# Changing a nanobody against a bacterial sensory box histidine kinase/response regulator

Target, a bacterial sensory box histidine kinase/response regulator: MPNKPLKIMLIDDEDIVGKRLKPALEKTGDLVETFQDGEQALARFNEMPFDIVVTDIRMEKMDGIEILEKVLARSSTTKVIIITGYATVEIAREALSKGAFDFIAKPFKPVDLREIIKRASKELGC

Starting nanobody, numbered sequentially along the chain: QVQLQESGGGLVQPGGSLRLSCAASGFIRRIPLESWVRQAPGEGREWVSVISVGSGSKYYVDSVKGRFTIARDNVKNTLYLLMDSLKSDDTAVYYCAKLERRKGGKTKDYWGQGTQVTVSS

Modelled complex:
């Protein structure tokens, strides 16, 4: 059976990243909301749940590890995917140890992110 | 219960090459990350390279970029580190580590016993 649309939160403080990824991810029928600010993203997450959160690990005000921790404290079912352009080996490992579903290195093609999202959706029971 | 075993270490001259292997004695169900870690005498542990099992993304510490390659053989369930252009600074005990994801968001590290790499003229 086809799965229902996923609700995907995308957090990256570079505006061009959200503008390019949102339409690419929506091609499969999923619903994508983009944020450049971690606090605004978390406020939105508190208003309604998301199935998947994709967040850059390095941002000016709030890093992706903090976002990961706060999302998972609120929702045990949300899958968090970490995007990393500056992550050290230790930071990527920390994210996975704290429950991130997976990570992906910048630069990446949108198809590569969609494959990770596909794997995450299977764990959501879709 | 599952044990990791490294092999392929040894004594090599500067500029030389080695291939390290890491085999597991059994199956670990969910492994998001596999790693090579090294520790020189009197130094802390340094994460040399990691690979995401799911995405295939690879990371290297800056000091080994372009010289080391992490790889997996999914058929043999074996992790490799191909080490080229070795330098004296690469002398260390090398460990493989595999991160297992358990239910409830918990993880467990499996560590090998280590294999000595010595780069000396």
């Amino acid at each position: 059976m086809p799965n229902k649309p996923l609700k995907i939160m995308l957090i990256d403080d570079e505006d061009i990243v959200g503008k390019r990824l949102k339409p690419a991810l929506e091609k499969t029928g999923d619903l994508v909301e983009t944020f450049q600010d971690g606090e605004q993203a978390l406020a939105r997450f508190n208003e309604m749940p998301f199935d998947i959160v994709v967040t850059d690990i390095r941002m000016e005000k709030m890093d992706g590890i903090e976002i990961l921790e706060k999302v998972l404290a609120r929702s045990s079912t949300t899958k968090v995917i970490i995007i990393t352009g500056y992550a050290t080996v230790e930071i990527a490992r920390e994210a996975l140890s704290k429950g991130a579903f997976d990570f992906i290195a910048k630069p990446f093609k949108p198809v590569d992110l969609r494959e990770i999202i596909k794997r995450a959706s299977k764990e959501l029971g879709c | 219960q599952v044990q990791l075993q490294e092999s392929g270490g040894g004594l090599v001259q500067p500029g030389g090459s080695l291939r390290l292997s890491c085999a597991a004695s059994g199956f670990i169900r969910r492994i998001p990350l596999e790693s090579w870690v090294r520790q020189a005498p009197g130094e802390g542990r340094e994460w040399v390279s990691v690979i995401s099992v799911g995405s295939g993304s690879k990371y290297y510490v800056d000091s080994v970029k372009g010289r080391f390659t992490i790889a997996r053989d999914n058929v043999k369930n074996t992790l490799y580190l191909l080490m080229d252009s070795l330098k004296s600074d690469d002398t260390a005990v090398y460990y493989c580590a595999k991160l297992e994801r358990r239910k409830g968001g918990k993880t467990k590290d499996y560590w090998g016993q280590g294999t000595q790499v010595t780069v000396s003229s």

All structures and binding effects described here were predicted by computation, and none was measured.

1. The first candidate carried S55R in CDR2 and ranked lower than the starting design. Binder Ser55 had hydrogen-bonded to the backbone of target Phe103 and rested against target Ile116. With arginine, no reliable binding arrangement emerged, perhaps because the long, charged side chain did not fit where serine had.

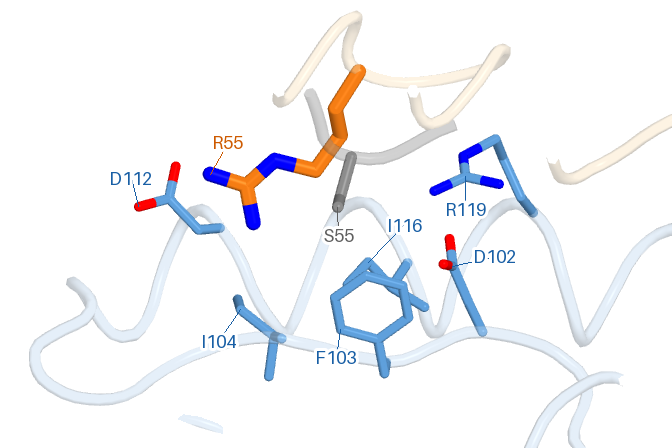
S55R near target Phe103 and Ile116, with the old side chain gray, the new one orange and target residues blue. Throughout, dashed lines are the polar contacts of just the one model drawn; the text goes by what most predictions agree on, which may be fewer bonds.

2. R102L, in CDR3, left the ranking about the same. Neither arginine nor leucine made steady contact with the target from this position. A salt bridge appeared elsewhere, between binder Arg30 and target Glu123, but the starting design remained the best so far.

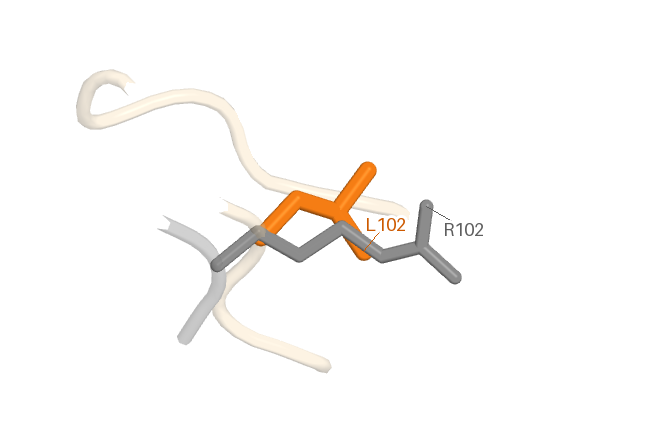
R102L, with no target residue close enough to be drawn.

3. With G54D and S57F together in CDR2, the nanobody was expected to be a weaker binder. Its Gly54 had only grazed target Asp102 and Arg119, and its Ser57 had brushed target Phe103, Ile104 and Ala105. The candidate could not be placed with confidence. Repulsion from target Asp102 or crowding by the new ring might have been responsible.

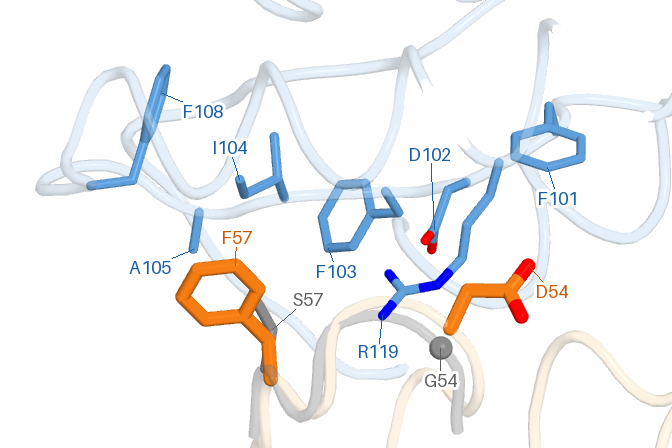
G54D and S57F near target Asp102, Phe103, Ala105 and Arg119.

4. The CDR1 change L33E ranked lower. Binder Leu33 had lain against target Arg93 and Leu96, whereas the glutamate version yielded no dependable model of the complex. A nearby arginine can make an acid look attractive, but putting a charge into a nonpolar contact probably cost more than any pairing could repay.

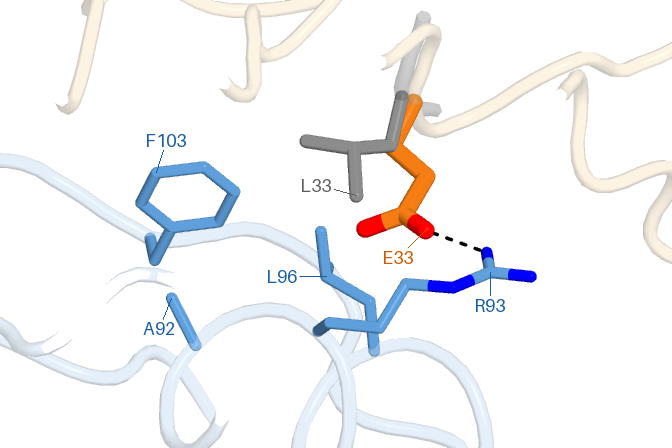
L33E beside target Ala92, Arg93, Leu96 and Phe103.

5. Combining P32V in CDR1 with G105L in CDR3 gave a candidate that ranked higher and became the best design so far. Binder Gly105 had scarcely reached target Ser97, while leucine packed against target Leu72. Binder Val32 touched target Leu96 more lightly than proline had. Elsewhere, binder Arg30 paired with target Glu123, and binder Ser57 settled against target Phe103. The added hydrophobic contact was a plausible source of the gain, though neither change was tested alone.

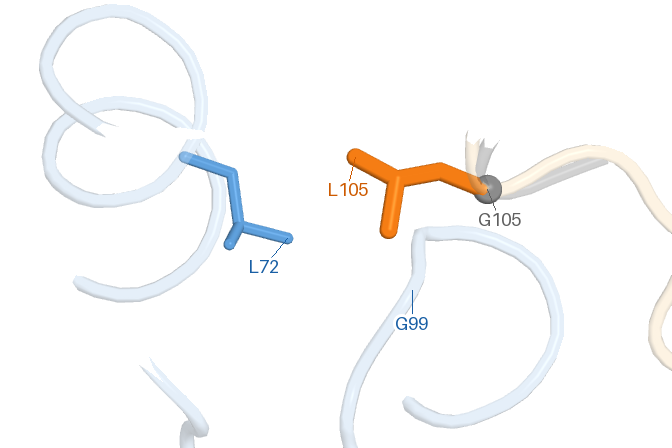
G105L with target Leu72 and Gly99.

6. S52L in CDR2 was expected to make a stronger binder and was carried forward. Serine had hydrogen-bonded to target Asp102 and touched Phe103; leucine gave up that bond and lay against both target Leu96 and Phe103. Binder Val32 also closed in on target Leu96. The extra nonpolar burial apparently outweighed further losses: binder Leu33 left target Phe103, and binder Ser55 lost its hydrogen bonds to target Asp102 and Phe103.

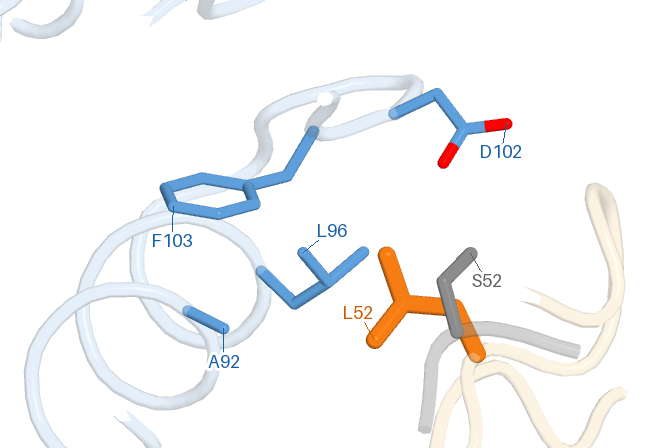
S52L among target Ala92, Leu96, Asp102 and Phe103.

7. The candidate with L99F in CDR3 ranked far lower than the best design so far. Binder Leu99 had fitted against Leu96 and Ser97 on a target helix, and phenylalanine left the binding mode uncertain. Both side chains are hydrophobic, so the size and rigid shape of the ring were the likelier problem.

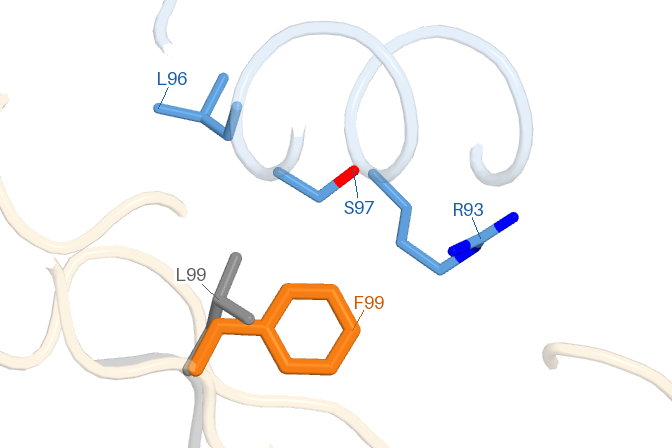
L99F beside target Arg93, Leu96 and Ser97.

8. The neighboring CDR2 changes V53G and G54S together ranked lower. Binder position 53 had no lasting target contact either way, while Ser54 gained a hydrogen bond to target Asp102, which glycine had only skimmed. The contacts did not explain the drop; moving the glycine may have altered the loop's preferred shape.

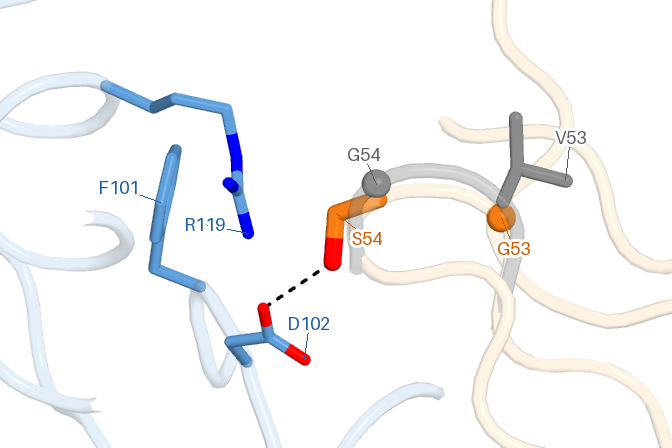
V53G and G54S near target Phe101, Asp102 and Arg119.

9. T107P in CDR3 ranked about level and was not kept. Proline rested on target Ser97 as threonine had. Binder Arg101 traded its contacts with target Leu96 and Gly99 for packing and a backbone hydrogen bond at target Phe101, while binder Leu105 lost touch with target Leu72. These gains and losses may have cancelled.

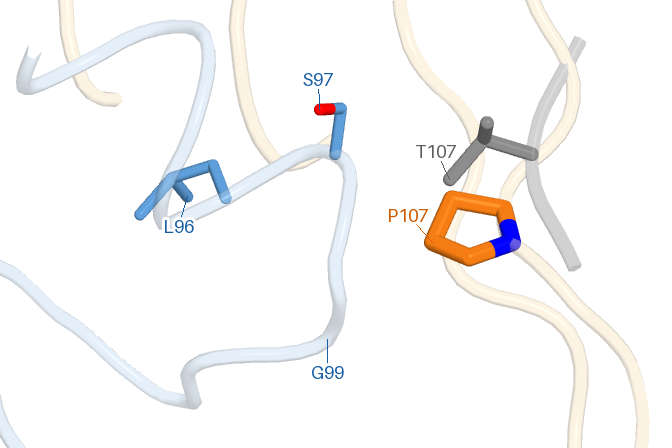
T107P beside target Leu96, Ser97 and Gly99.

10. Pairing T107P with R30E in CDR1 also made no clear difference, and neither change was retained. The CDR3 contacts shifted as in the previous candidate. Binder Arg30 had formed a salt bridge with target Glu123, and glutamate put a like charge there instead. Tolerance of this reversal suggested that the bridge contributed little, as is common for charge pairs exposed to water.

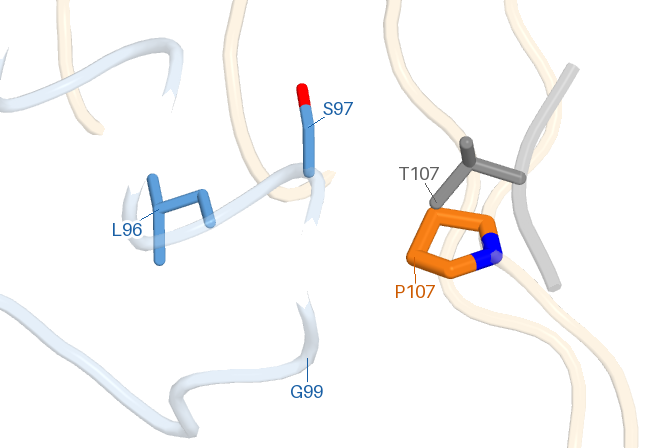
The T107P change of this pair, with target Leu96, Ser97 and Gly99.

11. R102L returned alongside D109T, also in CDR3, and this candidate ranked higher, becoming the best design so far. Neither position held a steady target contact before or after, so the contacts offered no explanation. The starting salt bridge from binder Asp109 to target Arg93 had already gone. The earlier neutral result for R102L hinted at a role for D109T, but that test used a different background.

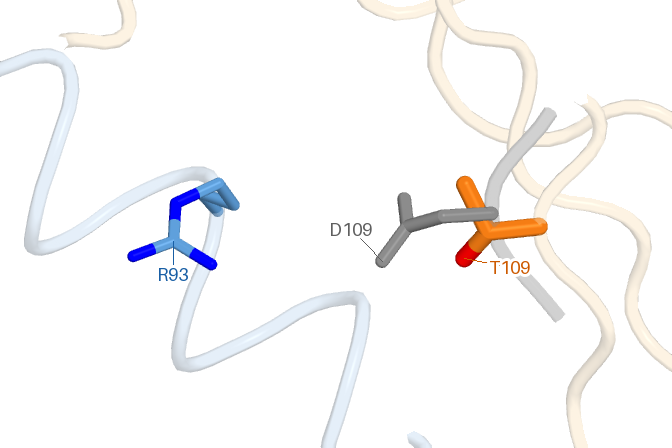
D109T near target Arg93.

12. L52K in CDR2 and L105N in CDR3 were together expected to give a stronger binder, and both were kept. Binder Lys52 gave up leucine's contact with target Leu96 but still lay against target Phe103, adding a hydrogen bond to its backbone and a salt bridge with target Asp102. Binder Asn105 stayed against target Leu72 and hydrogen-bonded to target Lys79 and the backbones of Ser76 and Thr78. Elsewhere, binder Val61 met target Val89, binder Arg101 moved from target Leu96 and Gly99 to Phe101, and binder Tyr59 lost target Ala92. Both new side chains combined packing with matched polar contacts, which probably helped, although their shares could not be separated.

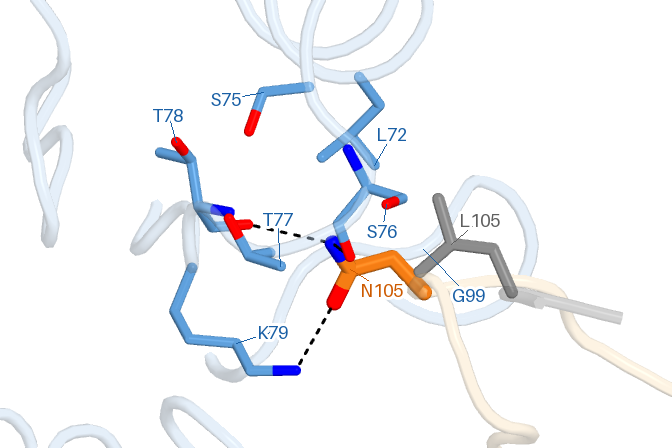
L105N with target Leu72, Ser76, Thr78 and Lys79.

13. A candidate bearing N105Q and T107Y in CDR3 ranked far lower. No trustworthy complex was predicted. Glutamine's extra carbon may have put the amide out of register with the partners of binder Asn105. Tyrosine may also have been too large to replace binder Thr107, which had touched target Ser97 and hydrogen-bonded to its backbone.

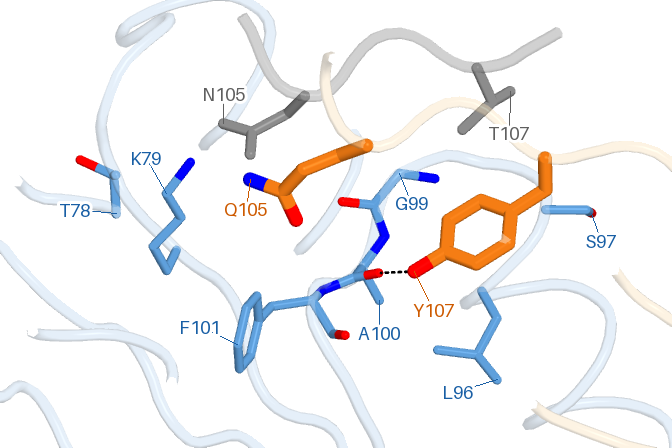
N105Q and T107Y near target Thr78, Lys79, Ser97 and Gly99.

14. With S57R in CDR2 and N105G in CDR3, a much weaker binder was expected. Binder Ser57 had no stable contact by this stage, whereas glycine removed the side chain that engaged target Leu72, Ser76, Thr78 and Lys79. The nanobody's placement became uncertain. Since the starting design had accommodated Gly105, the bulky, charged arginine may have shared the blame.

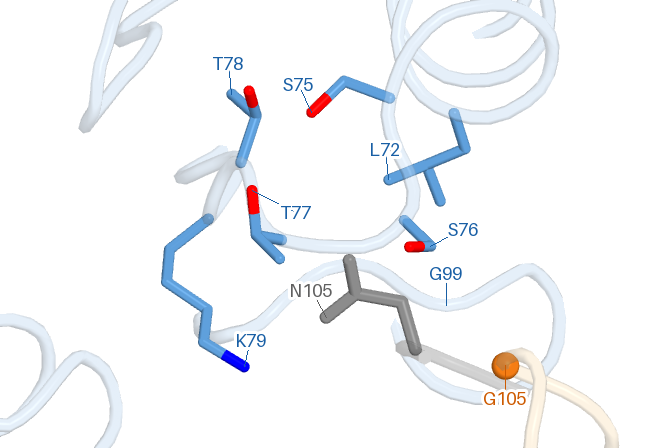
N105G near target Leu72, Ser76, Thr78 and Lys79.

15. V50Y and K52I, both in CDR2, sent the ranking far lower. Binder Val50 had nestled against target Val89, where tyrosine might have lacked room, and isoleucine could not reproduce lysine's salt bridge to target Asp102. Without a convincing model of the complex, the cause stayed open, especially as nonpolar leucine had served well at binder position 52.

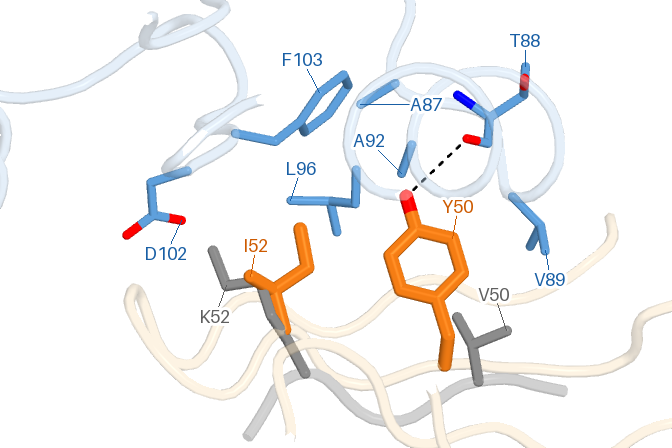
V50Y and K52I with target Val89, Leu96, Asp102 and Phe103.

16. The candidate combining L33Y in CDR1 with T107Y in CDR3 ranked far lower. Binder Leu33 had covered target Ala92, Arg93 and Leu96, and binder Thr107 had met Ser97 on the same target helix. The prediction did not settle on a bound arrangement, possibly because one or both rings crowded that helix.

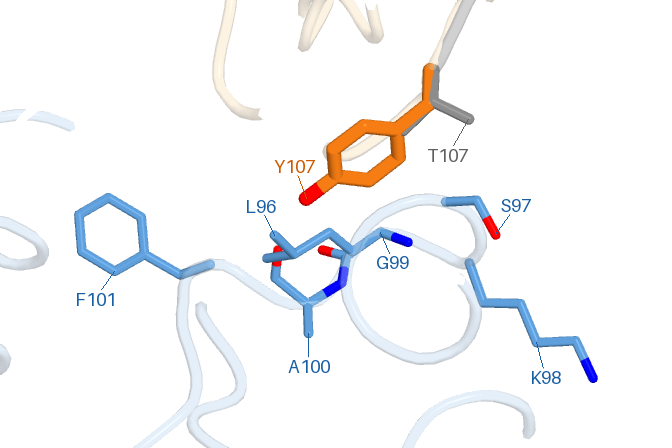
T107Y near target Leu96, Ser97 and Gly99, with the variant laid onto the earlier design's pose.

17. K52W in CDR2 with N105Y in CDR3 was expected to be a far weaker binder. Large aromatics replaced the lysine that paired with target Asp102 and the asparagine that bonded to the target loop around Ser76. No credible placement resulted, and lost polar contacts and added bulk were both plausible causes.

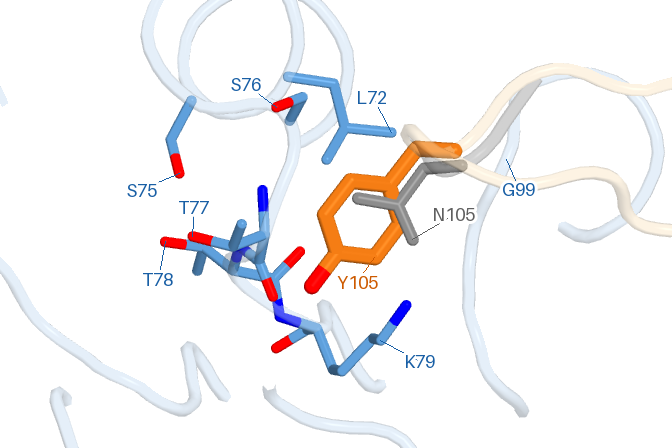
N105Y near target Leu72, Ser76 and Lys79, with the variant laid onto the earlier design's pose.

The best design overall was candidate 12, which differed from the start by P32V, S52K, R102L, G105N and D109T. It ranked far higher than the starting nanobody, and its interface was predicted with confidence.

Final sequence: QVQLQESGGGLVQPGGSLRLSCAASGFIRRIVLESWVRQAPGEGREWVSVIKVGSGSKYYVDSVKGRFTIARDNVKNTLYLLMDSLKSDDTAVYYCAKLERLKGNKTKTYWGQGTQVTVSS

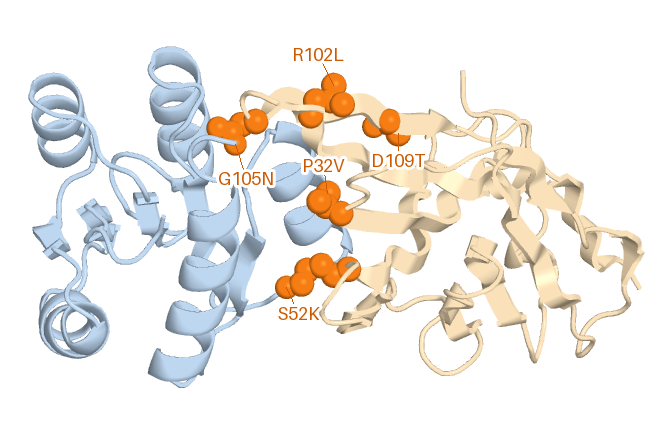
The whole final complex, with the target pale blue, the binder pale orange and side chains that differ from the start as orange spheres.

For this target, the predictions favored a nonpolar center: binder Leu33 and Leu99 against the target helix around Leu96, and binder Trp47, Val50, Tyr59 and Val61 around target Val89. Beside it, they favored side chains that both packed and hydrogen-bonded. Binder Lys52 did so at target Asp102 and Phe103, binder Asn105 at target Leu72 and the stretch from Ser76 to Lys79, binder Arg101 at target Phe101, and binder Thr107 at target Ser97. Binder Arg101 and Arg30 also paired with target Glu123, although the charge at position 30 mattered little when tested.

The predictions disfavored glutamate at binder position 33, arginine at 55 and phenylalanine at 99. Every candidate that introduced an aromatic ring ranked lower, though at binder positions 33, 50, 52, 57, 105 and 107 that evidence came only from paired changes.